# Side-chain replacements in a nanobody against a Methanospirillum acylphosphatase-like protein

The starting design is a nanobody (VHH) modelled against an acylphosphatase-like domain-containing protein from Methanospirillum, where it lies across strands and adjoining loops. None of these binders has been made or assayed, and all structures and binding outcomes are computed.

Target sequence: MVKSWQRFTQKNFEFLKINTTVDPHTLSRYSIQVSGMVQRVGYPHIVQNIARKYNITGCIENLEGYDVHIIAEGSLSDLDEFIKAIRIVEYPIHVEEISIVKEEYSGEFSYFKVIRGSPEEELAERFDTAIAIFSRMEKKQDIALEKHDKSITLQEETLALQCQVRTESFVNYIV

Starting design: EVQLVESGGGLVQAGGSLRLSCVASGIIDSNYRMAWYRQPPGNERDWVATIQGRSTGYADSVKGRFTVSRDNAKNTLYLQMNSLEPEDTATYYCWDIGNQIWGQGTLVTVSS

Predicted starting complex, target first:
Amino acid sequence: MVKSWQRFTQKNFEFLKINTTVDPHTLSRYSIQVSGMVQRVGYPHIVQNIARKYNITGCIENLEGYDVHIIAEGSLSDLDEFIKAIRIVEYPIHVEEISIVKEEYSGEFSYFKVIRGSPEEELAERFDTAIAIFSRMEKKQDIALEKHDKSITLQEETLALQCQVRTESFVNYIV
Amino acid sequence: EVQLVESGGGLVQAGGSLRLSCVASGIIDSNYRMAWYRQPPGNERDWVATIQGRSTGYADSVKGRFTVSRDNAKNTLYLQMNSLEPEDTATYYCWDIGNQIWGQGTLVTVSS
Repeated sequence: MVKSWQRFTQKNFEFLKINTTVDPHTLSRYSIQVSGMVQRVGYPHIVQNIARKYNITGCIENLEGYDVHIIAEGSLSDLDEFIKAIRIVEYPIHVEEISIVKEEYSGEFSYFKVIRGSPEEELAERFDTAIAIFSRMEKKQDIALEKHDKSITLQEETLALQCQVRTESFVNYIV
Repeated sequence: EVQLVESGGGLVQAGGSLRLSCVASGIIDSNYRMAWYRQPPGNERDWVATIQGRSTGYADSVKGRFTVSRDNAKNTLYLQMNSLEPEDTATYYCWDIGNQIWGQGTLVTVSS
């Protein structure tokens, strides 16, 4: 019976949470796949910090392609808070989907570890993360400048309309 | 600062029983997760049992023989070990996952 578990989407996770909320301290293990903009944007370090906050043990590793894989162990209540916290949508990080597979608690992990690639891969990831953060700062600046340009354009249009109304009023008055 | 001190280890014959204790210094939330691990001679540290609240988990090798429990009034974690086998010989460590702190260990030797 325990072996016939299903891969969970966010919706399936909430359904199973409702069915298992009898004891929030129930020990469990989740195998989690996270998709979206989650590689080379500093996501693994942030997840490690979140795991420490919620007393989650396990690991995080980049997958081939663009996804990450997380093994997380702890109580159901701590796992629930962990899942909510790792759904990050602040540029450059954008979590699109979280898939969860429930497994039996194993005790394999005494802390939460980031599994790292070669020194060359780690340096490239740090460099890409810095570029992504810089691009975020540039994007915020561009949006601010665009809003300022739109404000100037609206002010100019308002002044033109005010001049048009004033000219039309003057013509009507002479008449 | 939290510190963990294990006690209750010793030499016991196969089939015997021992009760290990782990006393935590300071006040600890009664819902914190704690665990027992053991390190057999010349081997890596293996998980034995975990408790959080009333929930417990056990390694397959010890299920039915070992029971983890705690006394919140005494800030003490226990491991009751029954039907001991020579392969249970190890240094047993208490682990507080919340503070990520280990005790110094207590040696259990099971003679054949």

Numbering is sequential along each chain, not by an antibody scheme. The nanobody's CDR1 and CDR2 meet the target around His25, Leu27, Asn55 and Tyr105. Its framework residues Tyr37, Trp47 and Trp102, with Trp95 of CDR3, cover the target between Tyr105 and Ser110. Each trial is compared for predicted binding with the parent, the best design so far.

Trial 1. With Q52H, T56V and G98T, the variant scores far below the parent. In the parent, binder Gln52 rests on target His25 and hydrogen-bonds to Asp78, while binder Thr56 and Gly98 only graze the target. A rigid histidine may not reproduce that bond, but the variant has no reliable pose to check.

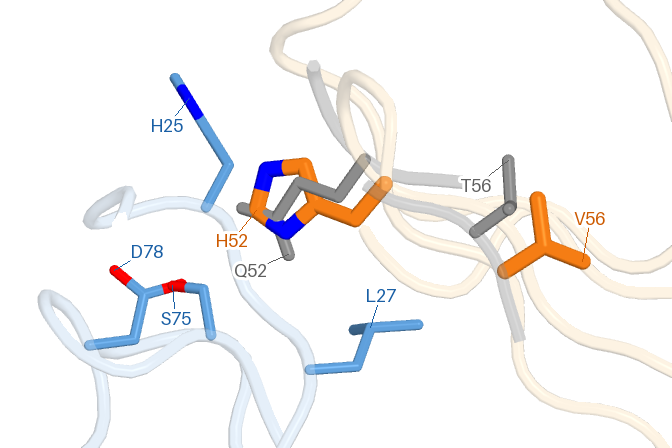
Q52H and T56V near target His25, Leu27 and Asp78, with old side chains gray, new ones orange and target residues blue. In every panel, a dashed line is a polar contact in that particular model; some don't hold up in repeat predictions, and the text doesn't count them.

Trial 2. S55G with G57A scores far below the parent. Binder Ser55 hydrogen-bonds to target Asp23 and the backbone of His25 and Thr26, whereas binder Gly57 merely brushes Leu27. Losing the serine hydroxyl could matter here, although the variant's placement is too uncertain to tell.

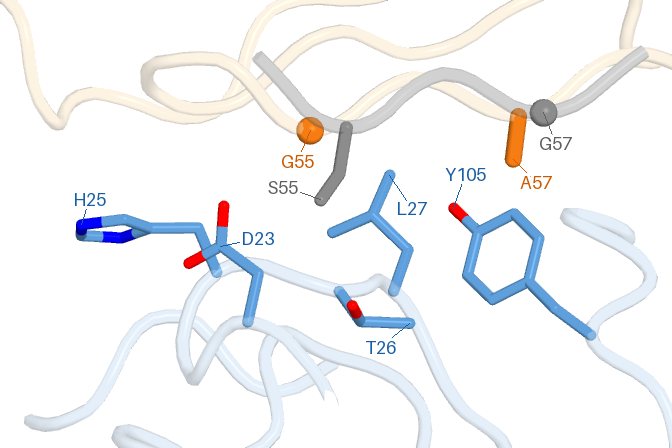
S55G and G57A beside target Asp23, His25, Thr26, Leu27 and Tyr105.

Trial 3. The combination N31T, G53Y and S55D falls far below the parent, with no dependable pose. All three original residues touch target His25. Tyrosine adds considerable bulk there, and binder Asp55 would bring negative charge near target Asp23, so crowding and repulsion are both plausible.

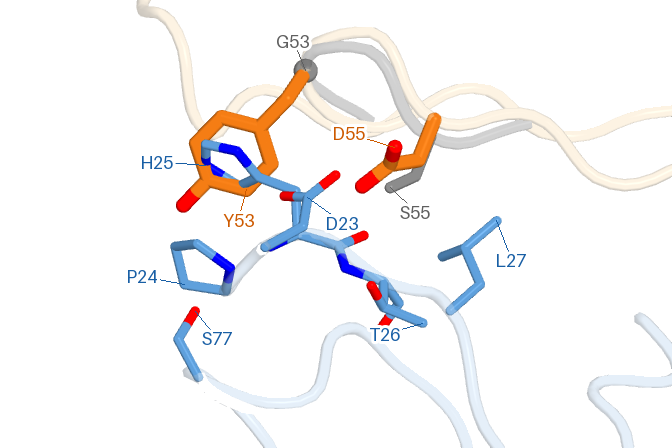
S55D and G53Y, overlaid on the parent's pose, near target Asp23, His25 and Thr26.

Trial 4. N31D and Q100L together score below the parent. Binder Asn31 lies against target His25, and binder Gln100 lightly touches target Arg52 and Tyr111. One replacement adds charge and the other removes a polar amide, but the unsettled pose leaves the cause open.

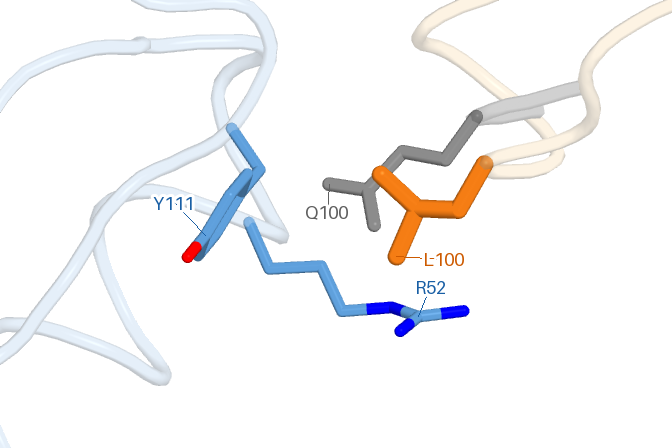
Q100L beside target Arg52 and Tyr111.

Trial 5. R33S paired with G53M scores far below the parent. Binder Arg33 hydrogen-bonds to the backbone of target Asn55 and Glu73, a reach that serine is unlikely to match. Methionine also adds bulk where binder Gly53 skims target His25. No trustworthy pose separates these effects.

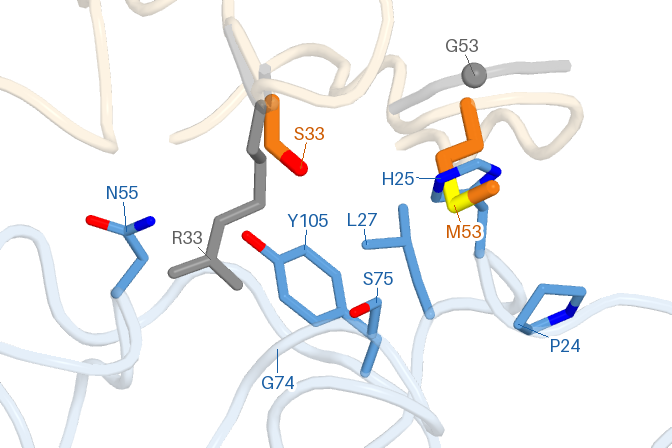
R33S and G53M, overlaid on the parent's pose, near target His25, Asn55 and Tyr105.

Trial 6. A variant carrying N31R, R54K and G57A scores above the parent and replaces it. Binder Ala57 packs against target Tyr105, where glycine only brushed Leu27. Binder Arg31 touches target His25 less than asparagine did, and neither residue at binder position 54 makes a steady contact. The added methyl against an aromatic ring is the likeliest benefit, though it is not isolated.

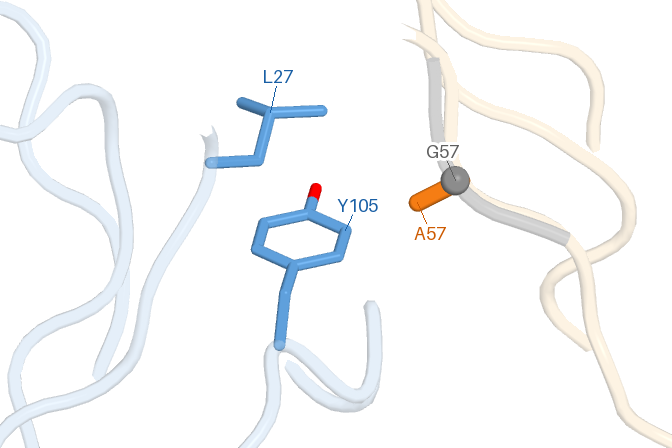
G57A beside target Leu27 and Tyr105.

Trial 7. Y32L and I97L lift the score above the parent, and both are carried forward. Like their predecessors, both leucines rest on target Asn55, and Leu97 also on target Thr57. Binder Gln52 gains packing on target Leu27, but binder Ser55 loses its bond to Thr26, and binder Trp95 and Gln100 stop packing on Tyr111. These mixed changes do not clearly explain the gain.

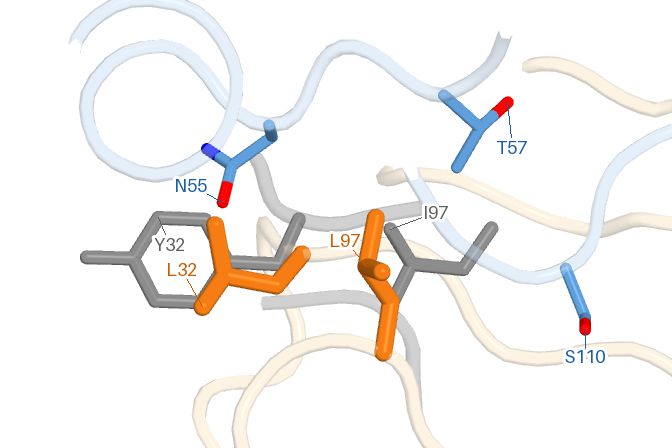
I97L and Y32L near target Asn55, Thr57 and Ser110.

Trial 8. T56I with W95Y scores far below the parent. Binder Tyr95 keeps tryptophan's packing and backbone hydrogen bond at target Ser110, while binder Ile56 loses threonine's faint contact with Leu27. Binder Gln100 gains a bond to target Arg52, but both Leu32 and Leu97 of the binder cease packing on target Asn55. That loss away from the replaced positions may explain the drop.

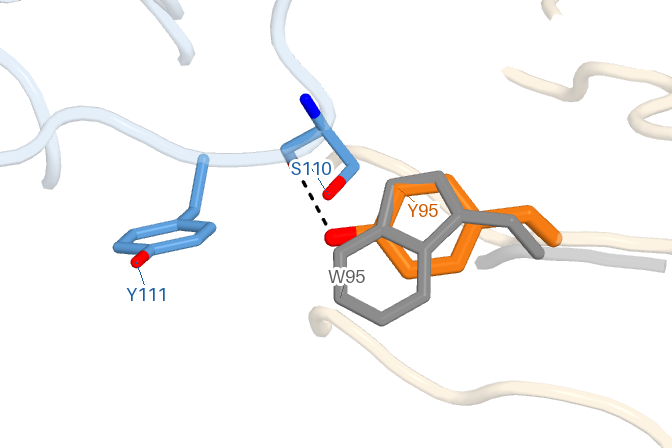
W95Y beside target Ser110 and Tyr111.

Trial 9. With L32V and S55G, the design scores above the parent and becomes the new one. The smaller binder Val32 still packs on target Asn55. Binder Gly55 gives up serine's bond to the His25 backbone and only grazes target His25 and Leu27, so the contacts offer no clear reason for the gain. S55G and G57A, unsuccessful in trial 2, are now both present, suggesting that their effect depends on the surrounding residues.

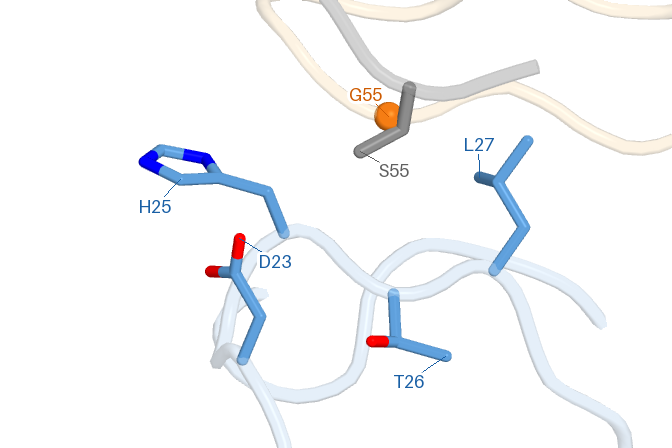
S55G beside target Asp23, His25, Thr26 and Leu27.

Trial 10. V32Q, R33L and T50M put the variant far below the parent, without a credible pose. Binder Arg33 by now also bonds to target Thr57 and lies against Tyr105. Binder Thr50 packs on target Leu27 and Tyr105 and hydrogen-bonds to the latter. Leucine and methionine lack these polar groups, a probable cost, while glutamine lengthens the side chain facing target Asn55.

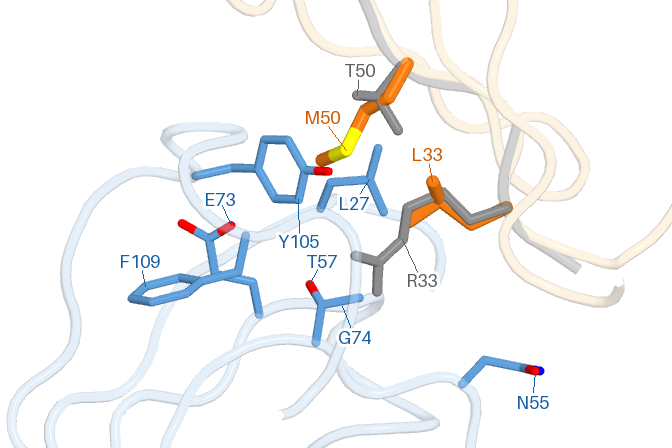
R33L and T50M, overlaid on the parent's pose, near target Leu27, Asn55, Glu73 and Tyr105.

Trial 11. The set G55I, T56L and L97F scores far below the parent. Binder Gly55 and Thr56 skim target Leu27, and binder Leu97 fits against target Asn55 and Thr57. All three side chains grow and may crowd the interface, but the model cannot place the variant with confidence.

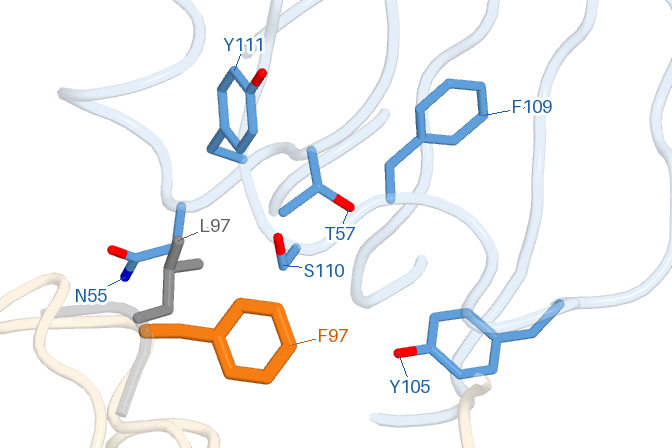
L97F near target Asn55, Thr57 and Ser110.

Trial 12. V32T and R33I give a score far below the parent. Binder Thr32 still packs on target Asn55, but binder Ile33 loses all of arginine's hydrogen bonds and only brushes target Asn55, Thr57 and Tyr105. A new bond from binder Gln52 to the target's Ser75 backbone does not compensate. The missing guanidinium is a likely cause, although V32T may contribute.

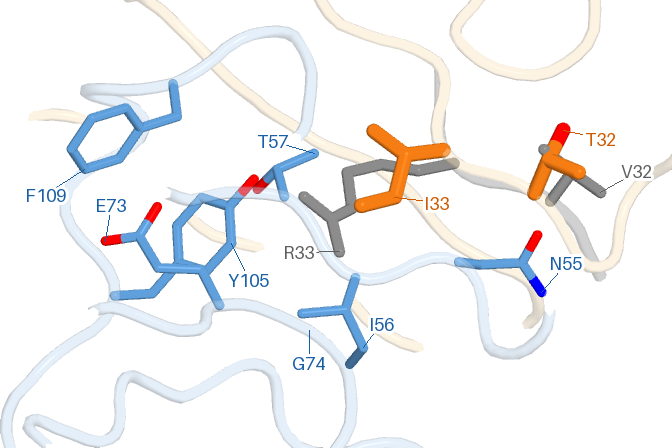
R33I and V32T near target Asn55, Thr57, Glu73 and Tyr105.

Trial 13. R33Y, T50N and L97S leave the design far below the parent, with its placement uncertain. Tyrosine and asparagine can hydrogen-bond, but probably not with the geometry of binder Arg33 and Thr50. Serine also offers less surface than leucine to target Asn55 and Thr57.

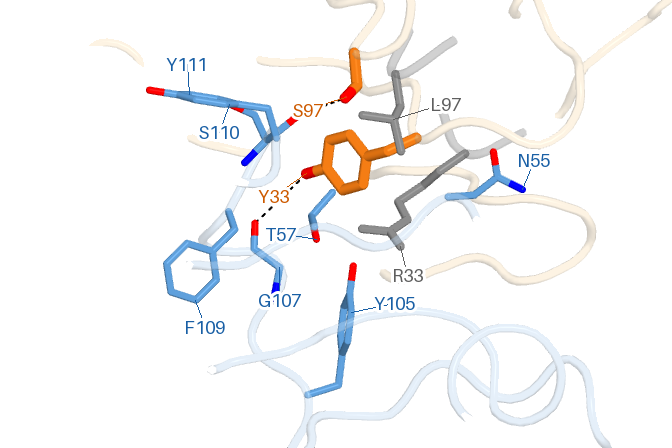
R33Y and L97S near target Asn55, Thr57 and Tyr105.

Trial 14. For V32H, T50L and L97Q, the score is far below the parent and no reliable pose emerges. Polar side chains replace the two aliphatic ones resting on target Asn55, and leucine removes the hydroxyl of binder Thr50 beside target Tyr105. Any of these could be responsible.

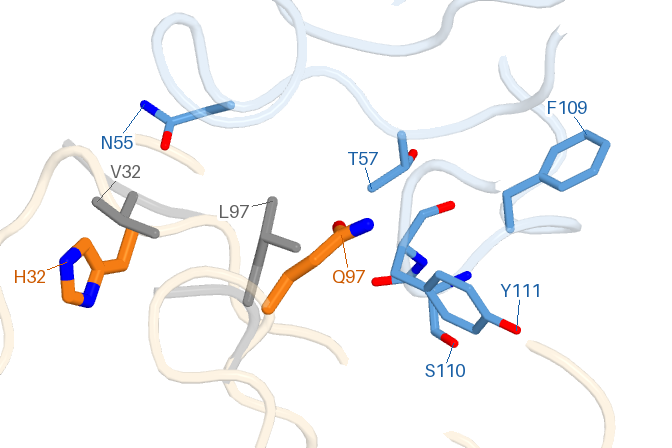
L97Q and V32H, overlaid on the parent's pose, near target Asn55 and Thr57.

Trial 15. V32T combined with Q100I scores far below the parent. Binder Thr32 only grazes target Asn55, where valine packed, and binder Ile100 loses glutamine's light touch on target Tyr111. These small changes do not fully account for so large a drop.

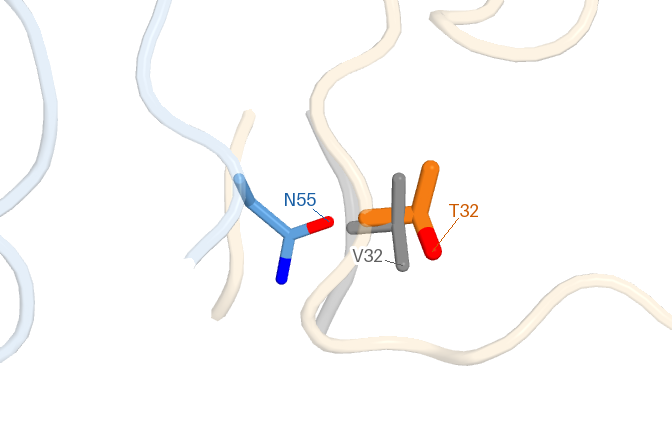
V32T beside target Asn55.

The best design is that of trial 9, which carries N31R, Y32V, R54K, S55G, G57A and I97L. It scores far above the start in predicted binding, and its interface is modelled with confidence.

Final design: EVQLVESGGGLVQAGGSLRLSCVASGIIDSRVRMAWYRQPPGNERDWVATIQGKGTAYADSVKGRFTVSRDNAKNTLYLQMNSLEPEDTATYYCWDLGNQIWGQGTLVTVSS

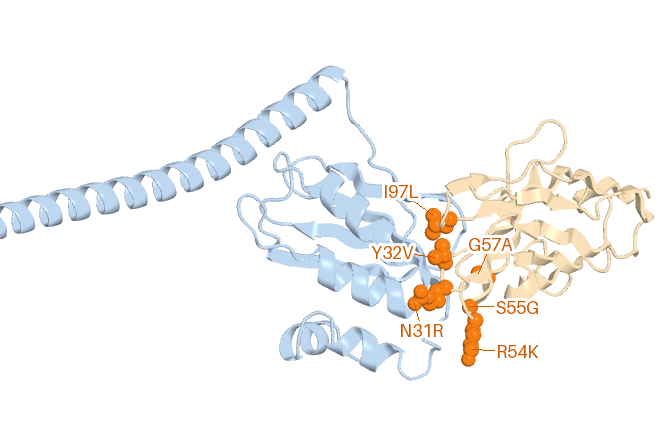
The final complex, with the target pale blue, the binder pale orange and side chains that differ from the start as orange spheres.

The predictions favor arginine at binder position 33, reaching target Thr57 and the backbone of Asn55 and Glu73, flanked by aliphatic Val32 and Leu97 on target Asn55. Target Leu27 and Tyr105 suit small side chains, namely binder Ala57 and the hydrogen-bonding Thr50. Binder Gln52 supplies an amide for target Asp78, and in the final model binder Lys54 rests on target His25. The binder's aromatic Tyr37, Trp47, Trp95 and Trp102 cover the target from Tyr105 to Ser110, with Tyr37 and Trp95 bonding to its backbone.

The predictions disfavor replacing binder Arg33 or Thr50, putting polar residues at binder positions 32 and 97, and adding bulk at 53, 55 or 56. Because every trial combines replacements, these preferences are inferences and not isolated effects.